# Editing a minibinder against chloroplast ribosomal protein L18

A binder at this site has to cover exposed aromatic and aliphatic side chains on a β-sheet while also accommodating the amides, histidines and positive charges around them. The target was chloroplast ribosomal protein L18 from Micromonas, and the starting design was a 66-residue minibinder that faced it with two helices.

Target sequence: MSASVKTIGRGEQLHHLLVFFSNRAVYAQVLRKVDSHIVAAASTTEKVLRATLTNLGNEDAAASVGRVVAERSIAAGIHVVHFNRPKGKRFHGKLRTLIDNMRDAGLPLK

Starting binder: EHEPELIRFIREGLDEAEYDLEQGEYDPDLIANFLENVIYELEQVDVPTPEIIERARELLRIAESQ

All structures and outcomes here came from computation, and no affinity was measured. Each candidate was made from the best design so far, called the baseline, and compared with it.

## N33→R

N33→R was predicted to weaken binding severely. The asparagine, in the binder's second helix, had rested against target P86, but the arginine version could not be placed reliably on the target. Repulsion from nearby target K89 and R90 is one possible cause, although there were no dependable new contacts to check it against. The edit was dropped.

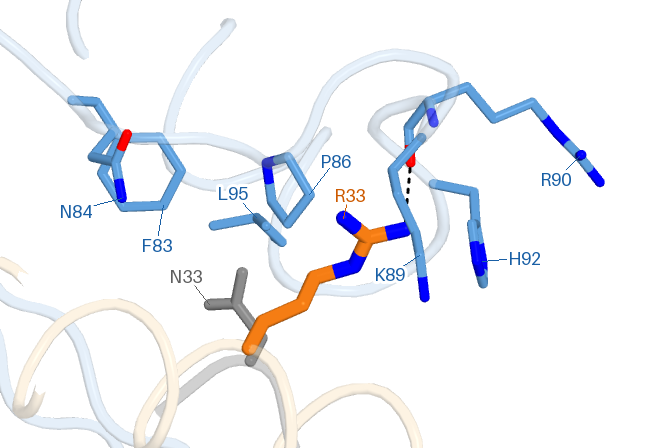
Binder edit N33→R, with the old side chain in gray, the new one in orange, and target residues including F83, P86, K89 and R90 in blue. The close-ups each come from a single predicted structure, whose polar contacts are dashed; the text goes by what most predictions agree on, which may be fewer bonds.

## Q44→L

Q44→L left predicted binding essentially unchanged. The glutamine, late in the second helix, had hydrogen-bonded to target K33, whereas leucine only grazed target H16. That bond therefore appeared to be worth little, as is common where water can stand in for either partner. The baseline kept its glutamine.

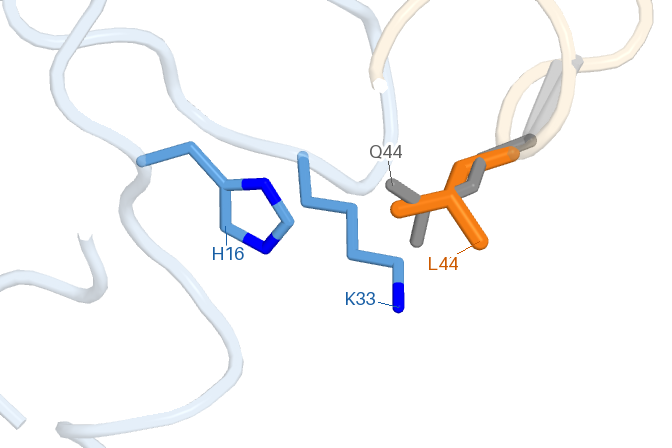
Binder edit Q44→L beside target H16 and K33.

## N37→G

The calculation strongly disfavored N37→G. This second-helix asparagine had formed a hydrogen bond with target N84, and glycine offered only a faint contact with target L18. Binder E5, Y40 and Q44 also lost hydrogen bonds to the target. Glycine both removes a side chain and makes a helix more flexible, so either effect could have contributed.

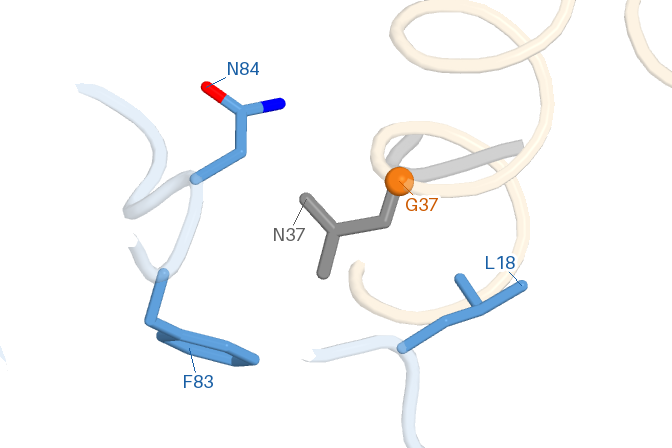
Binder edit N37→G with target L18, F83 and N84.

## F9→N/N33→L

Together, F9→N/N33→L were predicted to impair binding. In the first helix, F9 had lain across target L18, Y27 and Q29, while asparagine made just a hydrogen bond to Q29. Leucine at binder position 33 added target F83 and L95 to the existing P86 contact, but binder D20 lost its salt bridge to target R24. Losing the aromatic ring may have outweighed the new packing, though the pair did not separate the two effects.

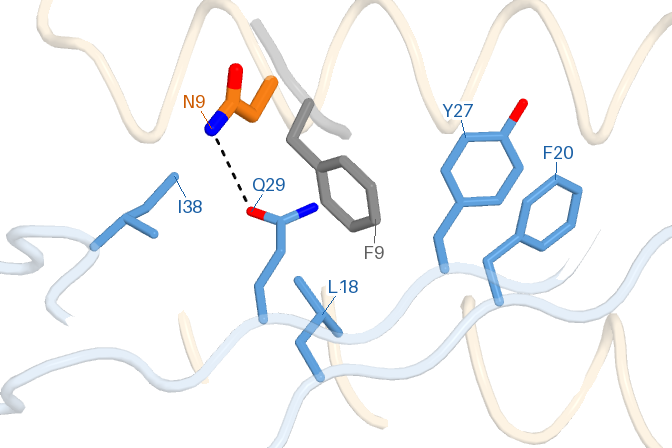
Binder edit F9→N among target L18, F20, Y27, Q29 and I38.

## D20→S/Y26→W

A large loss in predicted binding followed D20→S/Y26→W. The first-helix aspartate had made a salt bridge with target R24 and a hydrogen bond to the backbone of target N23, whereas serine held no lasting contact. In the binder's loop, tryptophan merely brushed target N23, as tyrosine had. Removal of the charge pair is a plausible explanation, but the bulkier loop residue may have shared the blame.

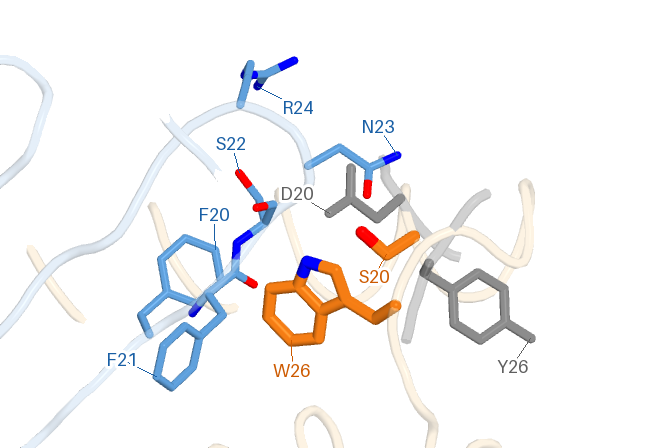
Binder edits D20→S/Y26→W near the target stretch from F20 to R24.

## E25→N/E41→D

The candidate carrying E25→N/E41→D was heavily disfavored by the calculation. The backbone of binder loop residue E25 had hydrogen-bonded to target N23. E41, in the second helix, had hydrogen-bonded to target H16 and leaned on target L31. No trustworthy arrangement of the new complex emerged, so the idea that aspartate was too short to reach the histidine remained a conjecture.

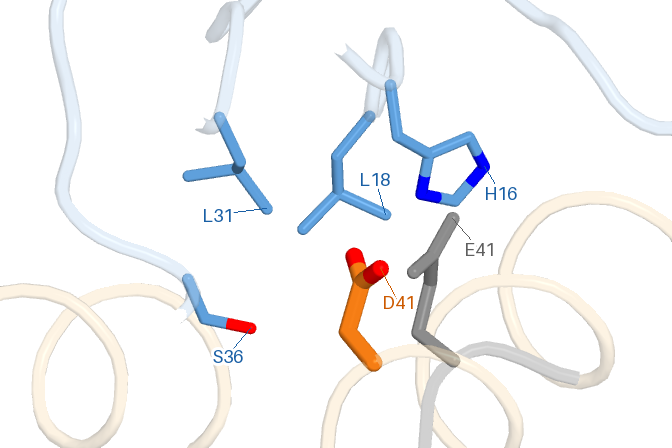
Binder edit E41→D with target H16, L18, L31 and S36.

## E5→V/E16→R

E5→V/E16→R, both in the first helix, were predicted to weaken binding greatly. Valine still touched target I38 but gave up the hydrogen bonds to target H37 and the I38 backbone. Arginine preserved the glutamate's contacts with target F20 and Y27, yet put a positive charge beside target R24 where a salt bridge had been. That reversal seems the likelier cause, although it was not tested alone.

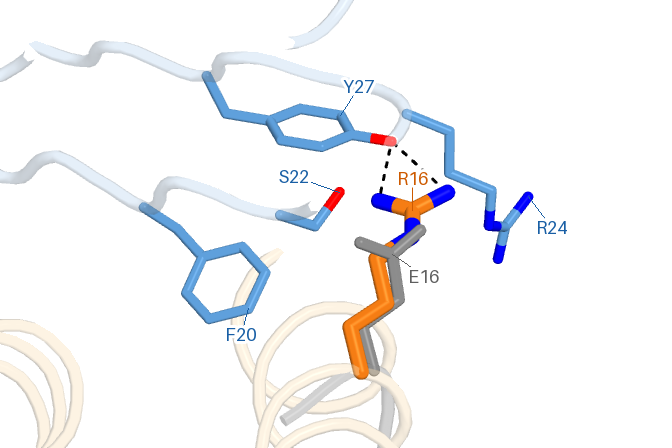
Binder edit E16→R facing target F20, S22, R24 and Y27.

## E36→D/E41→N

Predicted binding weakened with the second-helix pair E36→D/E41→N. Aspartate settled against target P86, which the glutamate had only skimmed. Asparagine stayed in contact with target H16 and L31 but lacked the hydrogen bond to H16, and binder N37 lost its bond to target N84. The shorter side chains may have preserved the packing at the expense of polar pairing. The starting design remained the baseline.

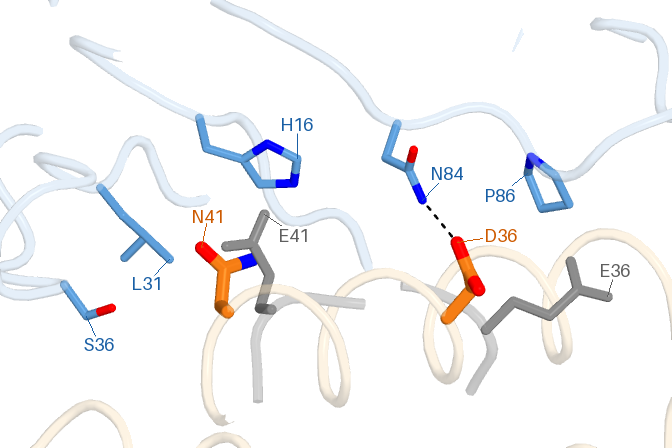
Binder edits E36→D/E41→N with target H16, L31, S36, N84 and P86.

## I31→M/V45→M

I31→M/V45→M were predicted to strengthen binding, and both edits entered the baseline. Binder position 31, in the second helix, had no persistent target contact before or after. Loop position 45 made only glancing contact with target S36 in either form. Elsewhere, binder E5 lost a hydrogen bond to the target backbone and binder L6 lost touch with target S36. The contacts did not explain the gain.

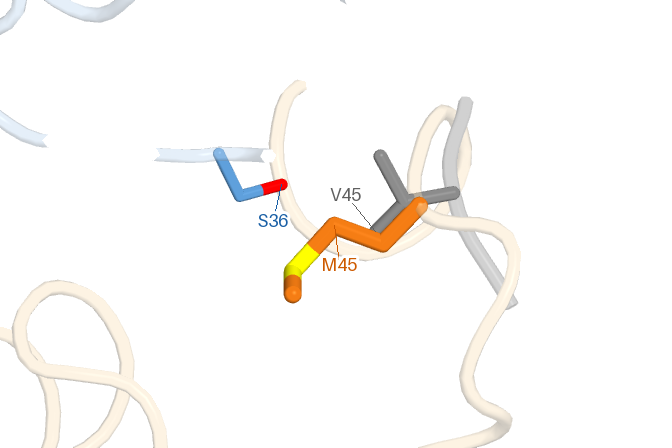
Binder edit V45→M next to target S36.

## D20→N/F34→L

D20→N/F34→L were predicted to impair binding sharply. Binder D20 had engaged target N23 and R24, while F34, in the second helix, had covered target L18 and F20. The edited binder had no reliable modelled placement. Neutralizing a salt bridge and shrinking a central hydrophobic residue could each have been costly, and their shares were unresolved.

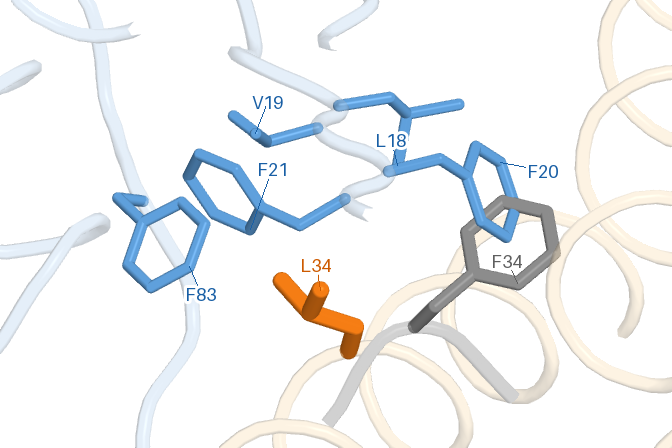
Binder edit F34→L over target L18, V19, F20, F21 and F83.

## N33→I

The calculation favored N33→I, which was carried forward. In this baseline, the asparagine had made only marginal contact with target F83, N84, P86 and L95. Isoleucine fitted against target F83, P86 and K89. This largely nonpolar patch apparently suited a hydrocarbon side chain better than an amide or the arginine tried earlier. Leucine had also reached the patch, but the accompanying F9→N may have masked any benefit.

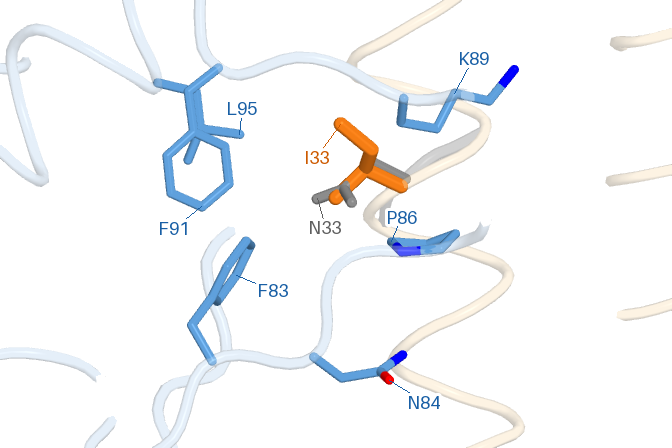
Binder edit N33→I amid target F83, P86, K89 and L95.

## E41→L/M45→D

The combination E41→L/M45→D was predicted to weaken binding. Leucine touched target H16 and L18 but could not replace the glutamate's hydrogen bond to H16. In the loop, methionine had by now rested on target S36, whereas aspartate found no stable partner. Binder N37 and Y40 also lost hydrogen bonds, suggesting a disturbance along the second helix. Neither edit was kept.

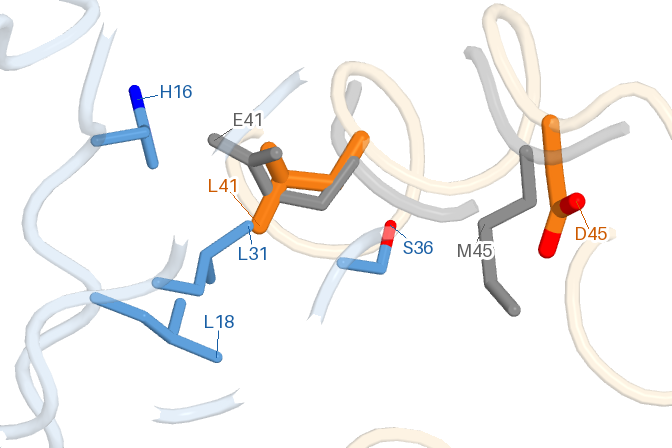
Binder edits E41→L/M45→D beside target H16, L18, L31 and S36.

## G13→R/D27→E

Predicted binding improved with G13→R/D27→E, and the pair joined the baseline. The first-helix glycine had scarcely reached target F20, while arginine lay against both F20 and Y27 of the target. In the binder's loop, glutamate formed a salt bridge with target K94 that the shorter aspartate had not made. Either addition could have supplied the gain, which came even though binder E16 lost its contacts with target S22.

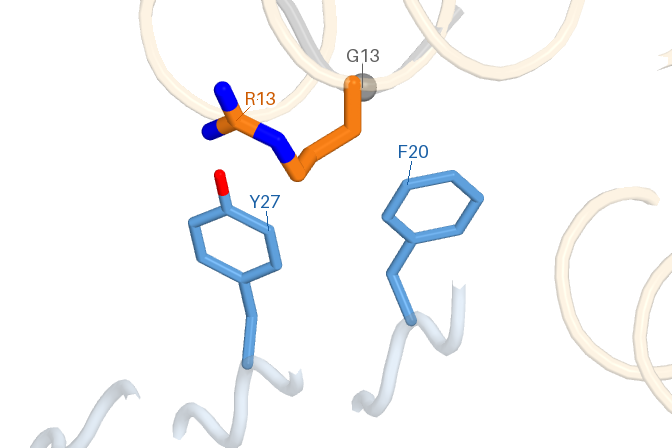
Binder edit G13→R with target F20 and Y27.

## Y40→K/E41→V

The neighboring edits Y40→K/E41→V were disfavored by the calculation. The second-helix tyrosine had contacted target H16 and N84, and lysine retained only N84. Valine kept the glutamate's contact with target L31 but lost both its packing and its hydrogen bond with H16. Withdrawal from that histidine may explain the result, together with hydrogen bonds lost by binder N37 and Q44.

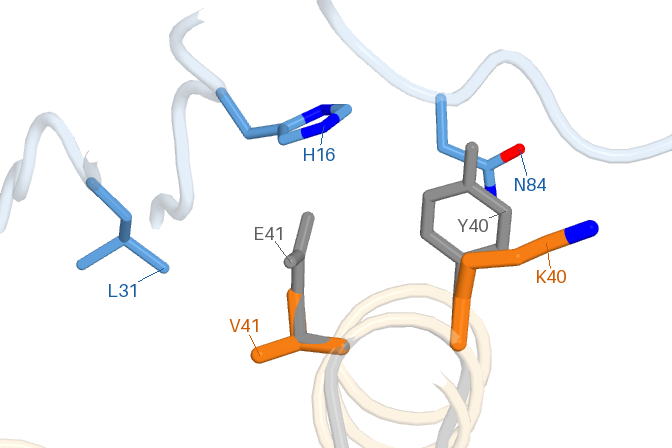
Binder edits Y40→K/E41→V near target H16, L31 and N84.

## E16→K/F34→Y

E16→K/F34→Y were predicted to impair binding. Lysine lay along target F20 and Y27 without the glutamate's salt bridge to target R24 or its hydrogen bond to Y27. Tyrosine added target V19 to the phenylalanine's contacts. Meanwhile, binder F9 came away from target L18 and Y27, and binder D20 lost its own bridge to R24. Both charge reversal and crowding were plausible causes.

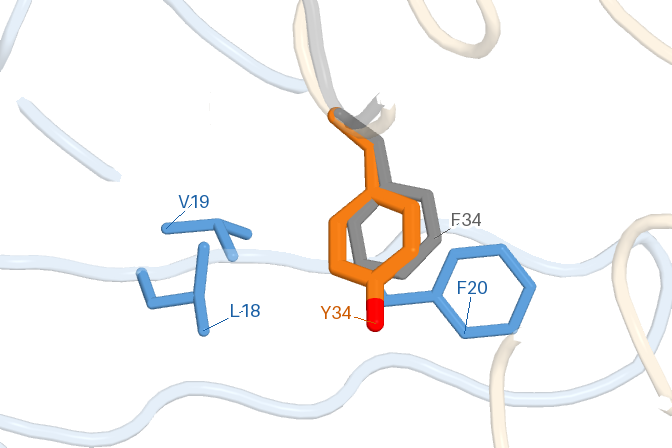
Binder edit F34→Y over target L18, V19 and F20.

## L30→K

L30→K brought a steep fall in predicted binding. The leucine, early in the second helix, had sat against target F21, K94 and L95. Lysine kept those partners and added a hydrogen bond to the backbone of target H92, so lost contacts did not account for the outcome. The likely cost was placing a positive charge among hydrophobic groups and beside another lysine.

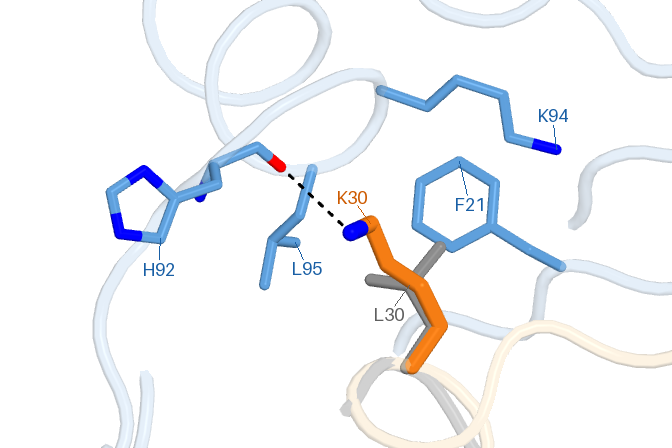
Binder edit L30→K among target F21, H92, K94 and L95.

## L30→H

With L30→H, predicted binding stayed about level, and the baseline retained leucine. Histidine kept the leucine's partners and, like lysine, bonded to the backbone of target H92. Binder D29 gained a hydrogen bond to H92, while binder E27 lost its salt bridge to target K94. Because histidine is usually neutral, the comparison suggested that this position tolerated polarity much better than a full positive charge.

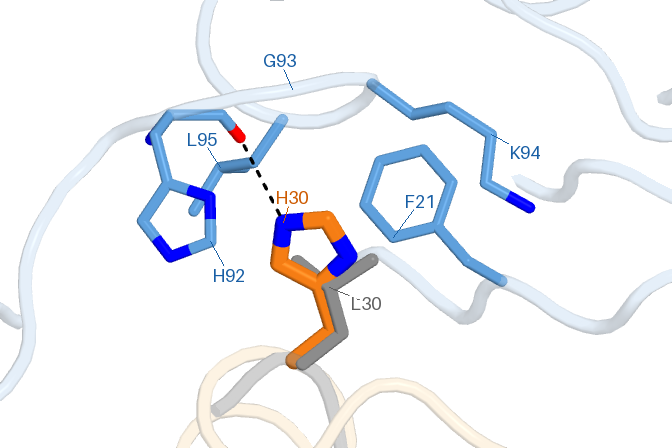
Binder edit L30→H with target F21 and the target segment from H92 to L95.

## E5→T/N37→I

The calculation disfavored E5→T/N37→I. Threonine maintained the glutamate's contact with target I38. Isoleucine met target L18 and F83, but gave up the asparagine's hydrogen bonds to both the side chain and backbone of target N84. Taken with the glycine result, this suggested that polar pairing at binder position 37 mattered more than extra hydrophobic contact, though threonine may also have contributed.

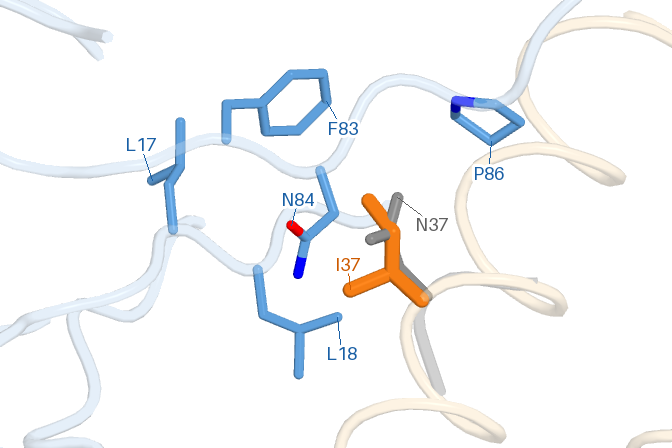
Binder edit N37→I near target L18, F83, N84 and P86.

## F34→W

F34→W was predicted to weaken binding and was not adopted. Tryptophan still covered target L18 and F20 and also reached target V19, while binder E16 regained contact with target S22. However, binder F9 lost its contact with target L18, as it had in the candidate containing F34→Y. A larger ring may have displaced its neighbor from the surface they shared.

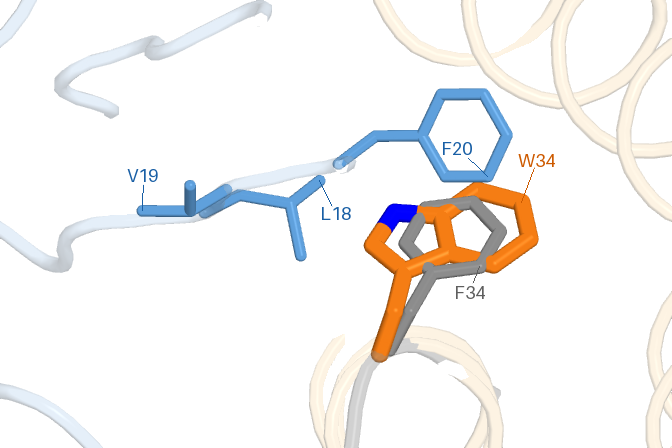
Binder edit F34→W against target L18, V19 and F20.

## The design with G13→R/D27→E/I31→M/N33→I/V45→M

The best design carried these five edits. It was predicted to bind far more strongly than the starting design, and its interface was modelled with confidence.

Final binder: EHEPELIRFIRERLDEAEYDLEQGEYEPDLMAIFLENVIYELEQMDVPTPEIIERARELLRIAESQ

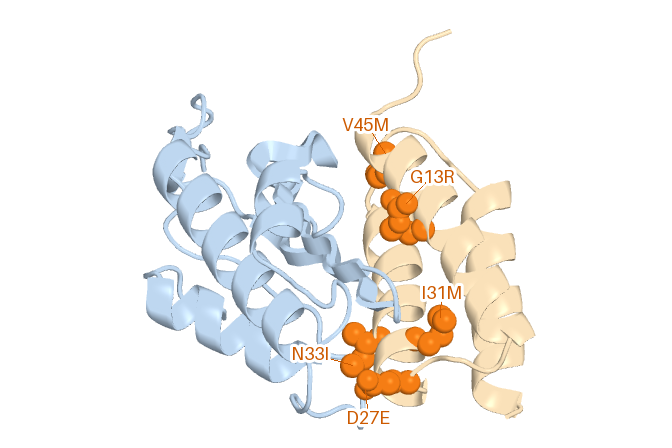
The whole final complex, with the target in pale blue, the binder in pale orange and the side chains that differ from the start as orange spheres.

## What the predictions favored at this site

The predictions favored a closely fitted hydrophobic center. Binder F9 and F34 shared target L18 and extended to target Y27 and F20, respectively, and candidates that replaced either phenylalanine fared worse. Isoleucine suited binder position 33, against target F83 and P86. Binder position 30 accepted leucine or histidine beside target F21 and L95.

Around that center, the calculation preferred specific polar partners: acidic binder E16 and D20 for target R24, binder N37 for target N84, and binder E41 for target H16. The evidence for the three acids came entirely from paired edits. Binder R13 over the target's aromatic rings and binder E27 opposite target K94 were favored together, as were the two methionines, whose benefit remained unexplained. The hydrogen bond from binder Q44 appeared dispensable.

The clearest things to avoid in the binder, according to the predictions, were positive charge at positions 30 or 33, glycine at 37 and tryptophan at 34. Paired edits also argued against a basic residue at 16, a neutral one at 20, and a shorter or nonpolar side chain at 41.